User: What surface of the target does the binder cover? The target is dephospho-CoA kinase from Bacteroidota, and the binder is a 63-residue minibinder.
Target: MKEIVCLTGGMGSGKSTVARLLLEEGFAVYNSDDRAKALMLEPAVREEVETIFGSSAYAEDGSLNRSFLSKQIFSNPNRKVQLEAIIHPAVRTDFNLWLEQAKGKVVFKESALSIELGDPTCHSILVVHCPENIRIQRIKNRNPEWSIEEISVRLASQLTDEQRLTSGAQLLDNSSTLAALKVSLHQALTKWI
Starting binder: MDEEDIQDLAYRAYKLVKKGMSPEDAIATILETARREHPLFTPEDRRVLDAAMRRMFERLAQR

Predicted complex (target, then binder):
Amino acid sequence: MKEIVCLTGGMGSGKSTVARLLLEEGFAVYNSDDRAKALMLEPAVREEVETIFGSSAYAEDGSLNRSFLSKQIFSNPNRKVQLEAIIHPAVRTDFNLWLEQAKGKVVFKESALSIELGDPTCHSILVVHCPENIRIQRIKNRNPEWSIEEISVRLASQLTDEQRLTSGAQLLDNSSTLAALKVSLHQALTKWI
Amino acid sequence: MDEEDIQDLAYRAYKLVKKGMSPEDAIATILETARREHPLFTPEDRRVLDAAMRRMFERLAQR
């Protein structure tokens, strides 16, 4: 049975950088948020959704018509159950198939909300840490249209590093250079090998 | 519901308060908005979003 290490951290902490380094080292990495979004658009899932809700469930550009679906399920609890019956098994099957095909005794699951949601698949949690002042600058560089006020407000909505650590998670420091991060990551990985 | 959705909704609650709404009313408004905009909005999503908004307002009040 594979050990599942869940990778988490606040916005701007560098979770994606750690995920990329893990892939470069040959580890399997699953991004649960990206996969859930993609599955709603895959032909087999889309066909099931359209069978229940009609072609209006999707916009002309192929994206999900969230407003339409929300209206359908708001007024009819049976519609919500029908949608869930399509999506929940698809997500579970996707992860299990990926897990069966993934190489190695340890795999990584990238999930920003793993602590908040209490993801039962996580055997261990790795928290990517970066001081708030550095995170703010990184976020500003990626989102130049956002004011510092908006960035600060968005960060205020997240768990603090202290709250993440009180969950028993292990810290991975990303406050310095990429080279230092690589060293710290390799050190952390020996704990799970 | 992903982390970006949570952050966006929390920021929208903040903007409502900046326009004069109480934090409690803003939270209630955004929880209902999330339910309407996200067809797979679970009780767990509601709990996480509610906590995120309250955490945001508590921290901002301390500044």
């Amino acid at each position: 049975m594979k050990e599942i290490v869940c990778l988490t951290g606040g916005m701007g902490s560098g979770k994606s950088t750690v995920a990329r380094l893990l892939l470069e080292e040959g580890f399997a990495v699953y991004n649960s948020d990206d996969r859930a979004k993609a599955l709603m658009l895959e032909p087999a899932v889309r066909e099931e959704v359209e069978t229940i809700f009609g072609s209006s469930a999707y916009a002309e550009d192929g994206s999900l018509n969230r407003s339409f679906l929300s209206k359908q399920i708001f007024s009819n609890p049976n519609r919500k159950v029908q949608l869930e019956a399509i999506i929940h098994p698809a997500v579970r099957t996707d992860f299990n198939l990926w897990l069966e095909q993934a190489k190695g005794k340890v795999v990584f699951k990238e999930s920003a909300l793993s602590i908040e949601l209490g993801d039962p698949t996580c055997h261990s949690i790795l928290v990517v840490h970066c001081p708030e002042n550095i995170r703010i600058q990184r976020i500003k560089n990626r989102n130049p249209e956002w004011s510092i006020e908006e960035i600060s407000v968005r960060l205020a909505s997240q768990l603090t590093d202290e709250q993440r650590l009180t969950s028993g998670a292990q810290l991975l420091d990303n406050s310095s250079t990429l080279a230092a991060l690589k060293v710290s990551l390799h050190q952390a990985l020996t704990k799970w090998i | 519901m992903d982390e970006e959705d949570i952050q966006d909704l929390a920021y929208r609650a903040y903007k409502l308060v900046k326009k004069g709404m109480s934090p409690e009313d803003a939270i209630a408004t955004i929880l209902e908005t999330a339910r309407r905009e996200h067809p797979l909005f679970t009780p767990e999503d509601r709990r996480v979003l509610d906590a995120a908004m309250r955490r945001m307002f508590e921290r901002l009040a301390q500044r």

Advisor: It covers a largely helical surface running from the target's S70 and F74, past L113 and E116, to the stretch from E149 to L159. All structures and outcomes here are computed, not measured, with each effect resting on how a structure prediction model rates the interface.

User: Would the R59→I design be a stronger or a weaker candidate for binding?

Advisor: Much weaker, the prediction suggests. In the binder's third helix, R59 rests against target A156. With isoleucine, the binder cannot be placed reliably, so there are no new contacts to explain the drop.

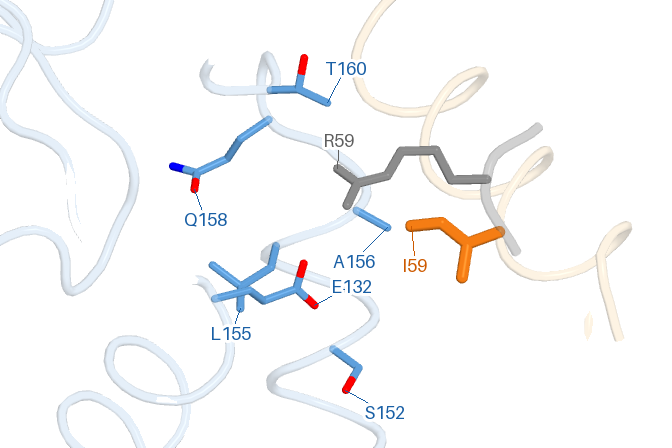
R59→I, overlaid on the earlier pose near target A156 and Q158, with the old side chain gray, the new one orange and target residues blue. Only one of the repeated predictions is pictured each time, with dashes for its possible hydrogen bonds; the description keeps to bonds found in a majority of the models.

User: Is binding gained or reduced with M1→W?

Advisor: Sharply reduced, as modelled. The binder's first residue goes from grazing target L113 to grazing K80, while its contacts with target L69, S70 and F74 disappear. The bulky ring may shift how the binder sits.

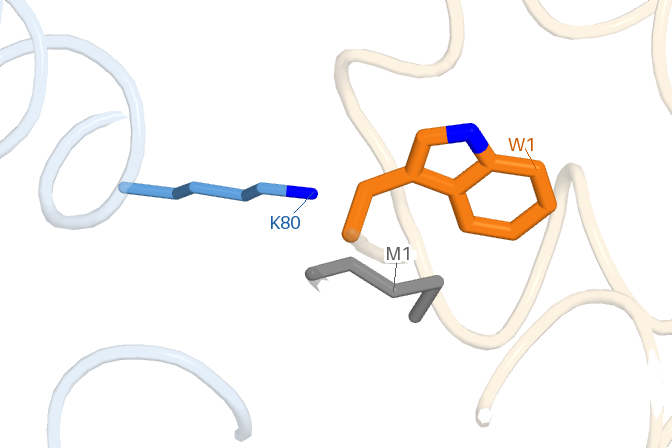
M1→W with target K80.

User: Say what R35→F does to the interaction.

Advisor: Nothing notable; the predicted interaction holds. This second-helix position trades contact with target F74 for contact with K80, apparently an even exchange. The starting design remains the running best.

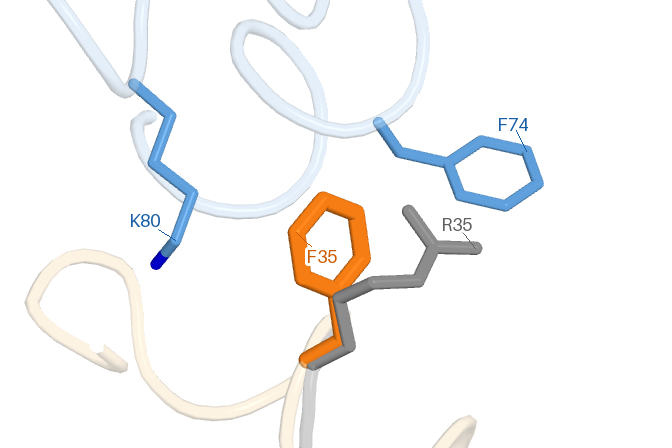
R35→F with target F74 and K80.

User: Could you check whether T42→S gives the target a stronger partner than the running best?

Advisor: Yes, a stronger predicted partner, and the mutation is carried forward. In the loop before the third helix, threonine has no stable target contact, and serine only brushes target K80. Binder L40 gains contact with target E84, so dropping the methyl group may help the loop settle.

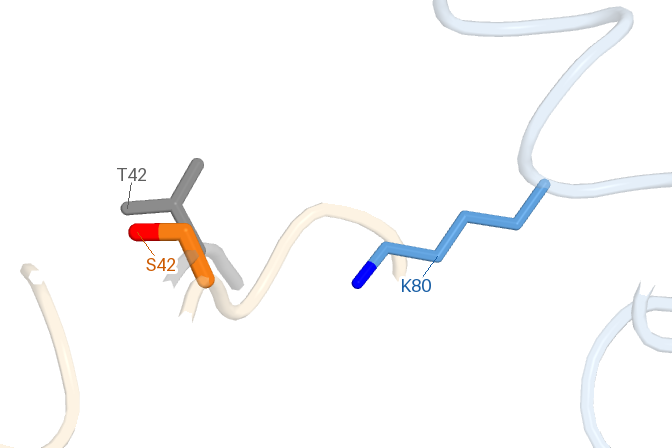
T42→S with target K80.

User: Would V48→R make a stronger or a weaker candidate?

Advisor: Far weaker, the prediction says. In the third helix, V48 nestles against target E116 and L117. Arginine forms a salt bridge with E116 and reaches A112 and L113, but binder E3 and I6 lose their hold on L113. The long side chain probably crowds a spot suited to a compact, nonpolar one.

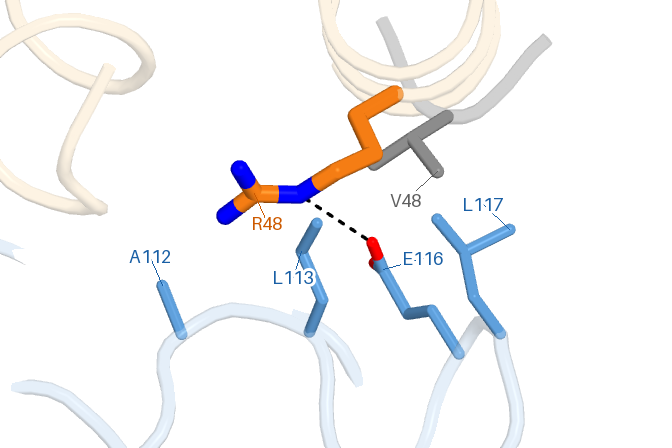
V48→R with target A112, L113, E116 and L117.

User: Does R59→N gain or reduce binding?

Advisor: Neither; predicted binding is unchanged. Asparagine replaces arginine's packing against target A156 with a hydrogen bond to that residue's backbone. A positive charge seems dispensable here.

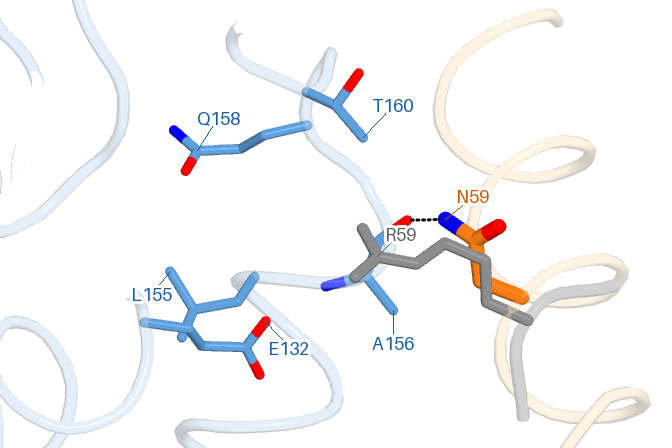
R59→N near target A156 and Q158.

User: What does D8→Y do to the interaction?

Advisor: It loosens the modelled interaction. In the first helix, D8 forms a salt bridge with target R154, whereas tyrosine merely lies against it. Binder L60 also loses target V153. Charge pairing appears to be worth more here than added bulk.

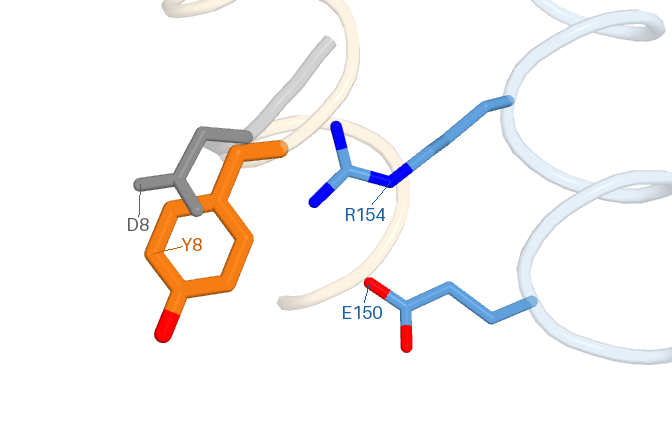
D8→Y with target E150 and R154.

User: Does D2→E give the target a stronger partner?

Advisor: No, a weaker one in the prediction. Near the binder's N terminus, D2 touches target D33 and forms a salt bridge with K37. Glutamate keeps the bridge but leaves D33, while binder V48 picks up target L113. With the charge unchanged, the extra length may be what fits poorly.

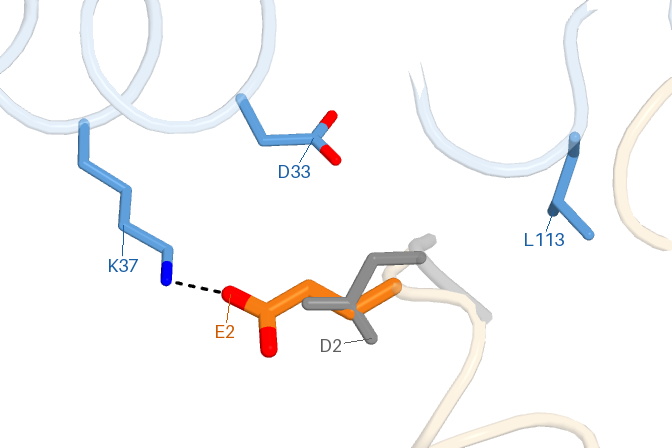
D2→E with target D33, K37 and L113.

User: Is the A52→P design a stronger or a weaker candidate?

Advisor: It is expected to be much weaker. Both residues sit against target S157, but proline lacks the backbone hydrogen that a helix needs and probably distorts the third helix. New contacts form elsewhere, yet binder D2 loses its bridge to target K37, and binder E3 loses target L113 and Q158.

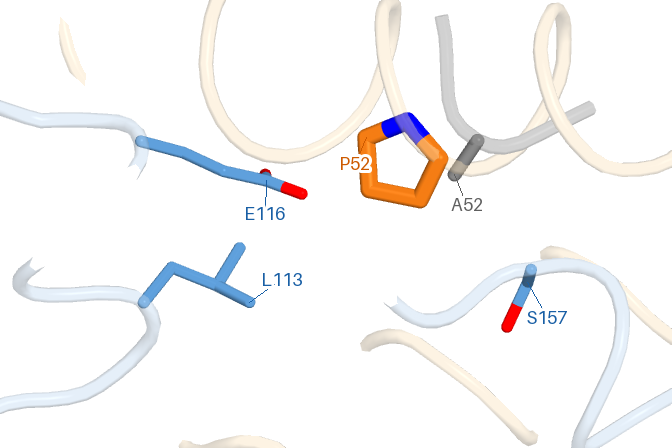
A52→P with target L113, E116 and S157.

User: Is binding gained or reduced with I6→E?

Advisor: Greatly reduced, by prediction. In the first helix, I6 makes a hydrophobic contact with target L113. Glutamate gives that up and brings a negative charge near target E116, where repulsion is likely. Binder E3 also loses target L113 and Q158, and polar contacts gained elsewhere do not compensate.

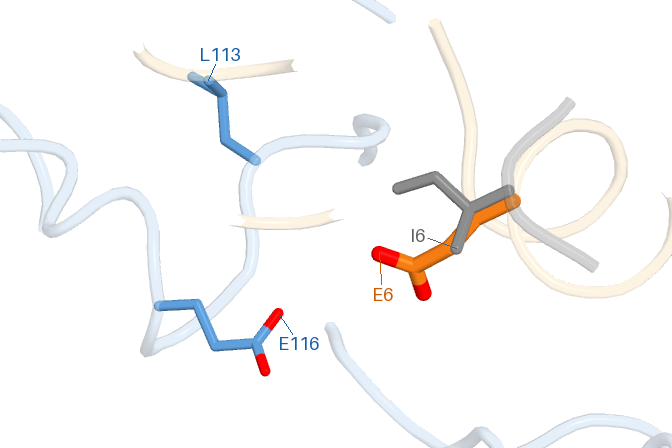
I6→E with target L113 and E116.

User: Say what R59→V does to the interaction.

Advisor: The computed interaction holds, with valine leaning on target A156 as arginine does. Since valine is also branched and nonpolar, neither property readily explains isoleucine's result, though that design lacks T42→S. The running best still carries only T42→S.

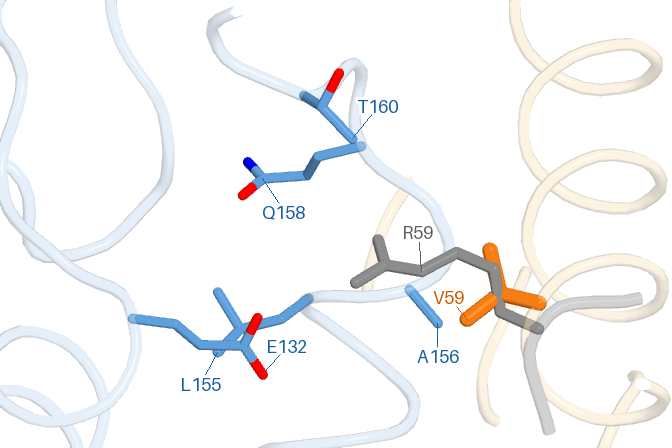
R59→V near target L155, A156 and Q158.

User: Could you check whether M53→L makes a stronger partner?

Advisor: Yes, it is predicted to, and it joins T42→S in the running best. Neither side chain at this third-helix position keeps in touch with the target, so contacts do not explain the gain. Leucine might steady the binder's own fold.

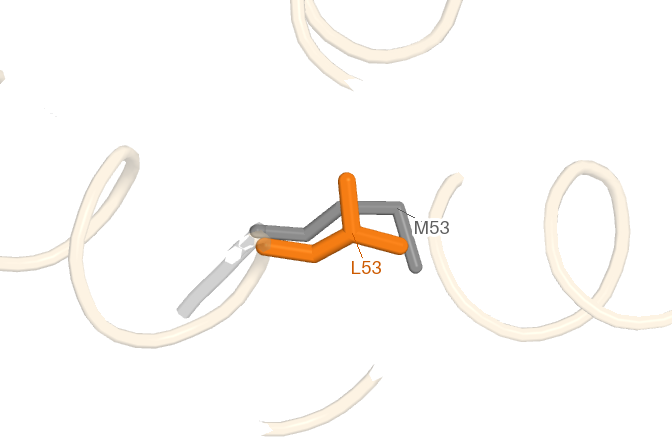
M53→L, with no target residue near enough to draw.

User: Would P39→K be a stronger or a weaker candidate?

Advisor: Far weaker, as modelled. In the loop after the second helix, P39 lies against target R66 and L69, while lysine finds no lasting partner. Neighboring binder residues make new contacts, but the salt bridges to target K15 and K37 vanish, as does the F74 contact. Proline's rigidity may keep the loop, and with it the binder, in position.

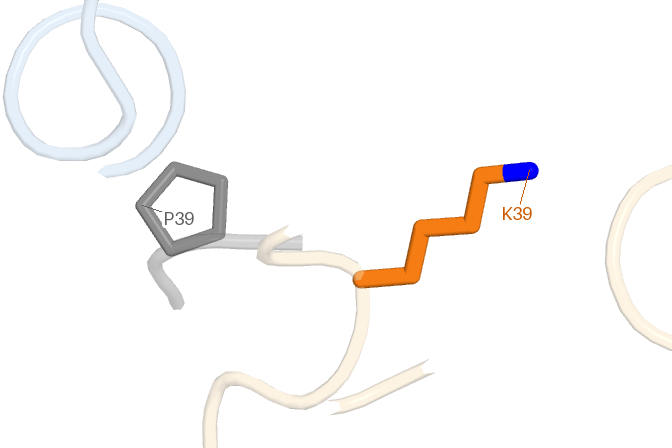
P39→K, with the old binder overlaid on the new pose and no target residue near enough to draw.

User: Does Q7→T gain or reduce binding?

Advisor: Predicted binding is gained, and the running best becomes Q7→T/T42→S/M53→L. In the first helix, threonine keeps glutamine's contacts with target M11 and R154, reaches Q158 and adds a hydrogen bond to R154. Binder E3 also meets target M11. A short polar side chain seems to fit more snugly.

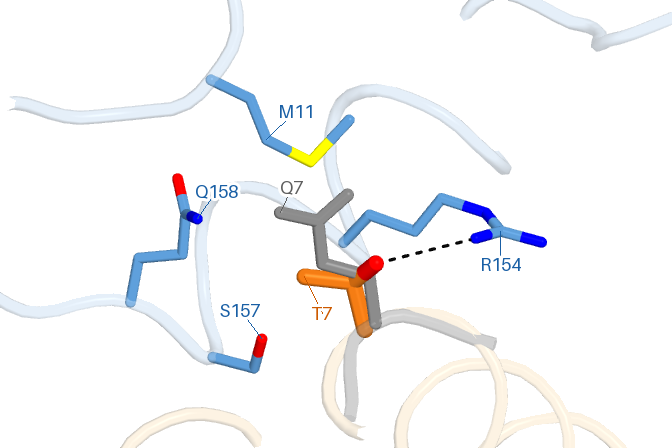
Q7→T with target M11, R154, S157 and Q158.

User: What does E3→M do to the interaction?

Advisor: Nothing notable in the prediction, so E3 stays. At the start of the first helix, methionine keeps contact with target M11 and A112 and adds L113, but gives up the salt bridge to K15 and the hydrogen bond to Q158. Hydrophobic contact apparently offsets the polar losses.

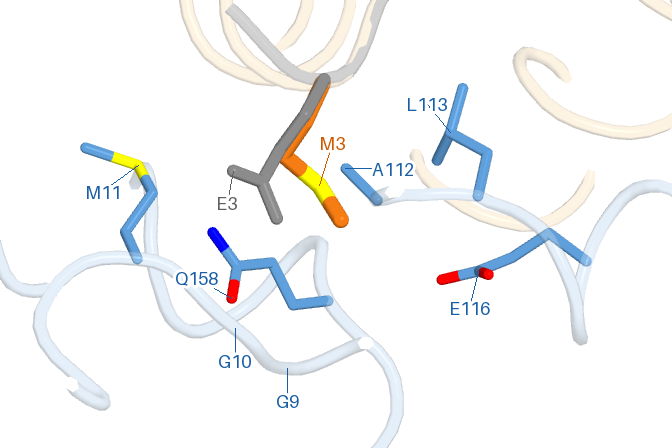
E3→M with target M11, A112, L113 and Q158.

User: Does E37→D give the target a stronger partner?

Advisor: No, an equivalent one as computed, and it is not kept. At the end of the second helix, both acids only skim target R66 and S70, which may be why length matters little.

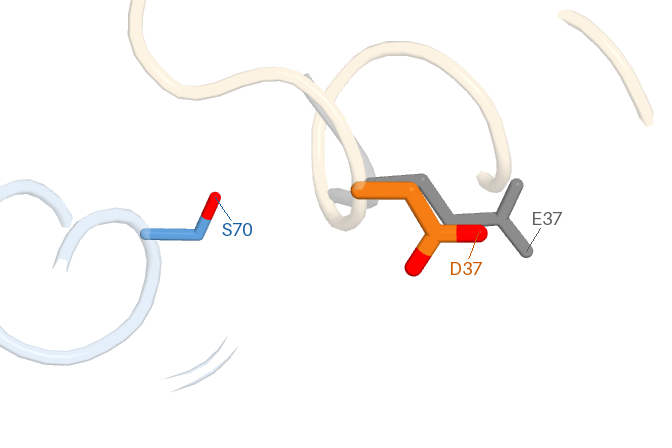
E37→D with target S70.

User: Is Y11→E a stronger or a weaker candidate?

Advisor: Much weaker, the model suggests. In the first helix, Y11 spreads across target E150, V153 and R154. Glutamate forms a salt bridge with R154, but loses V153 and sits near the similarly charged E150. Binder E3 and T7 also lose target M11, and binder H38 its hydrogen bond to target R66. Lost ring packing and repulsion probably outweigh the bridge.

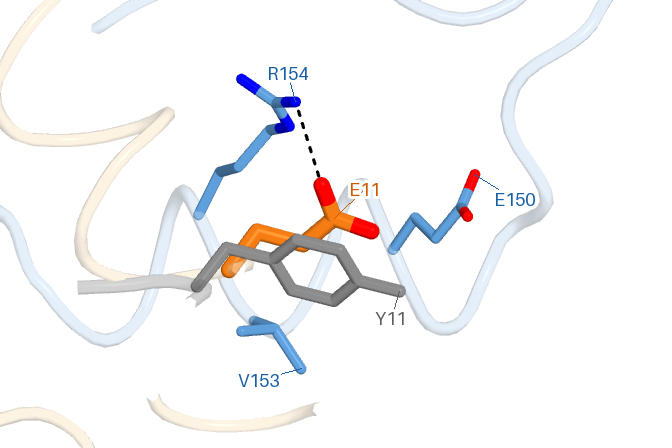
Y11→E with target E150, V153 and R154.

User: Which design is best overall?

Advisor: Q7→T/T42→S/M53→L, which is predicted to bind far better than the starting design, with a confidently modelled interface.
Final binder: MDEEDITDLAYRAYKLVKKGMSPEDAIATILETARREHPLFSPEDRRVLDAALRRMFERLAQR

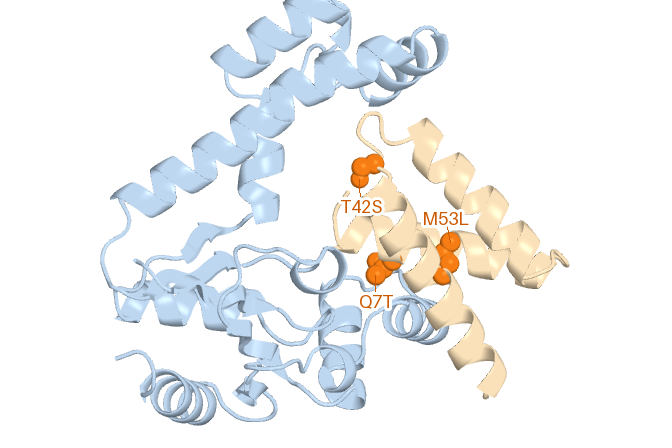
The final complex, with the target pale blue, the binder pale orange and the side chains changed from the start as orange spheres.

User: What does this target want from a binder?

Advisor: The predictions favor compact hydrophobic side chains at binder positions 6 and 48, facing target L113 and L117. Around target R154, they favor a short hydrogen-bonding threonine at 7, an acid at 8 and an aromatic ring at 11. Aspartate suits position 2, opposite target K37, while alanine at 52 and proline at 39 appear to preserve the binder's shape. Serine at 42 and leucine at 53 help with little or no direct contact. Binder L40, R55 and M56 also carry the modelled interface, though no mutation tests them.

Positions 3, 35 and 37 tolerate the substitutions tried, and 59 accepts asparagine or valine, though isoleucine fares badly. The predictions argue against acids at 6 and 11, near target E116 and E150, against tryptophan at 1 or arginine at 48, and against proline at 52. A new salt bridge does not appear to make up for disrupted packing.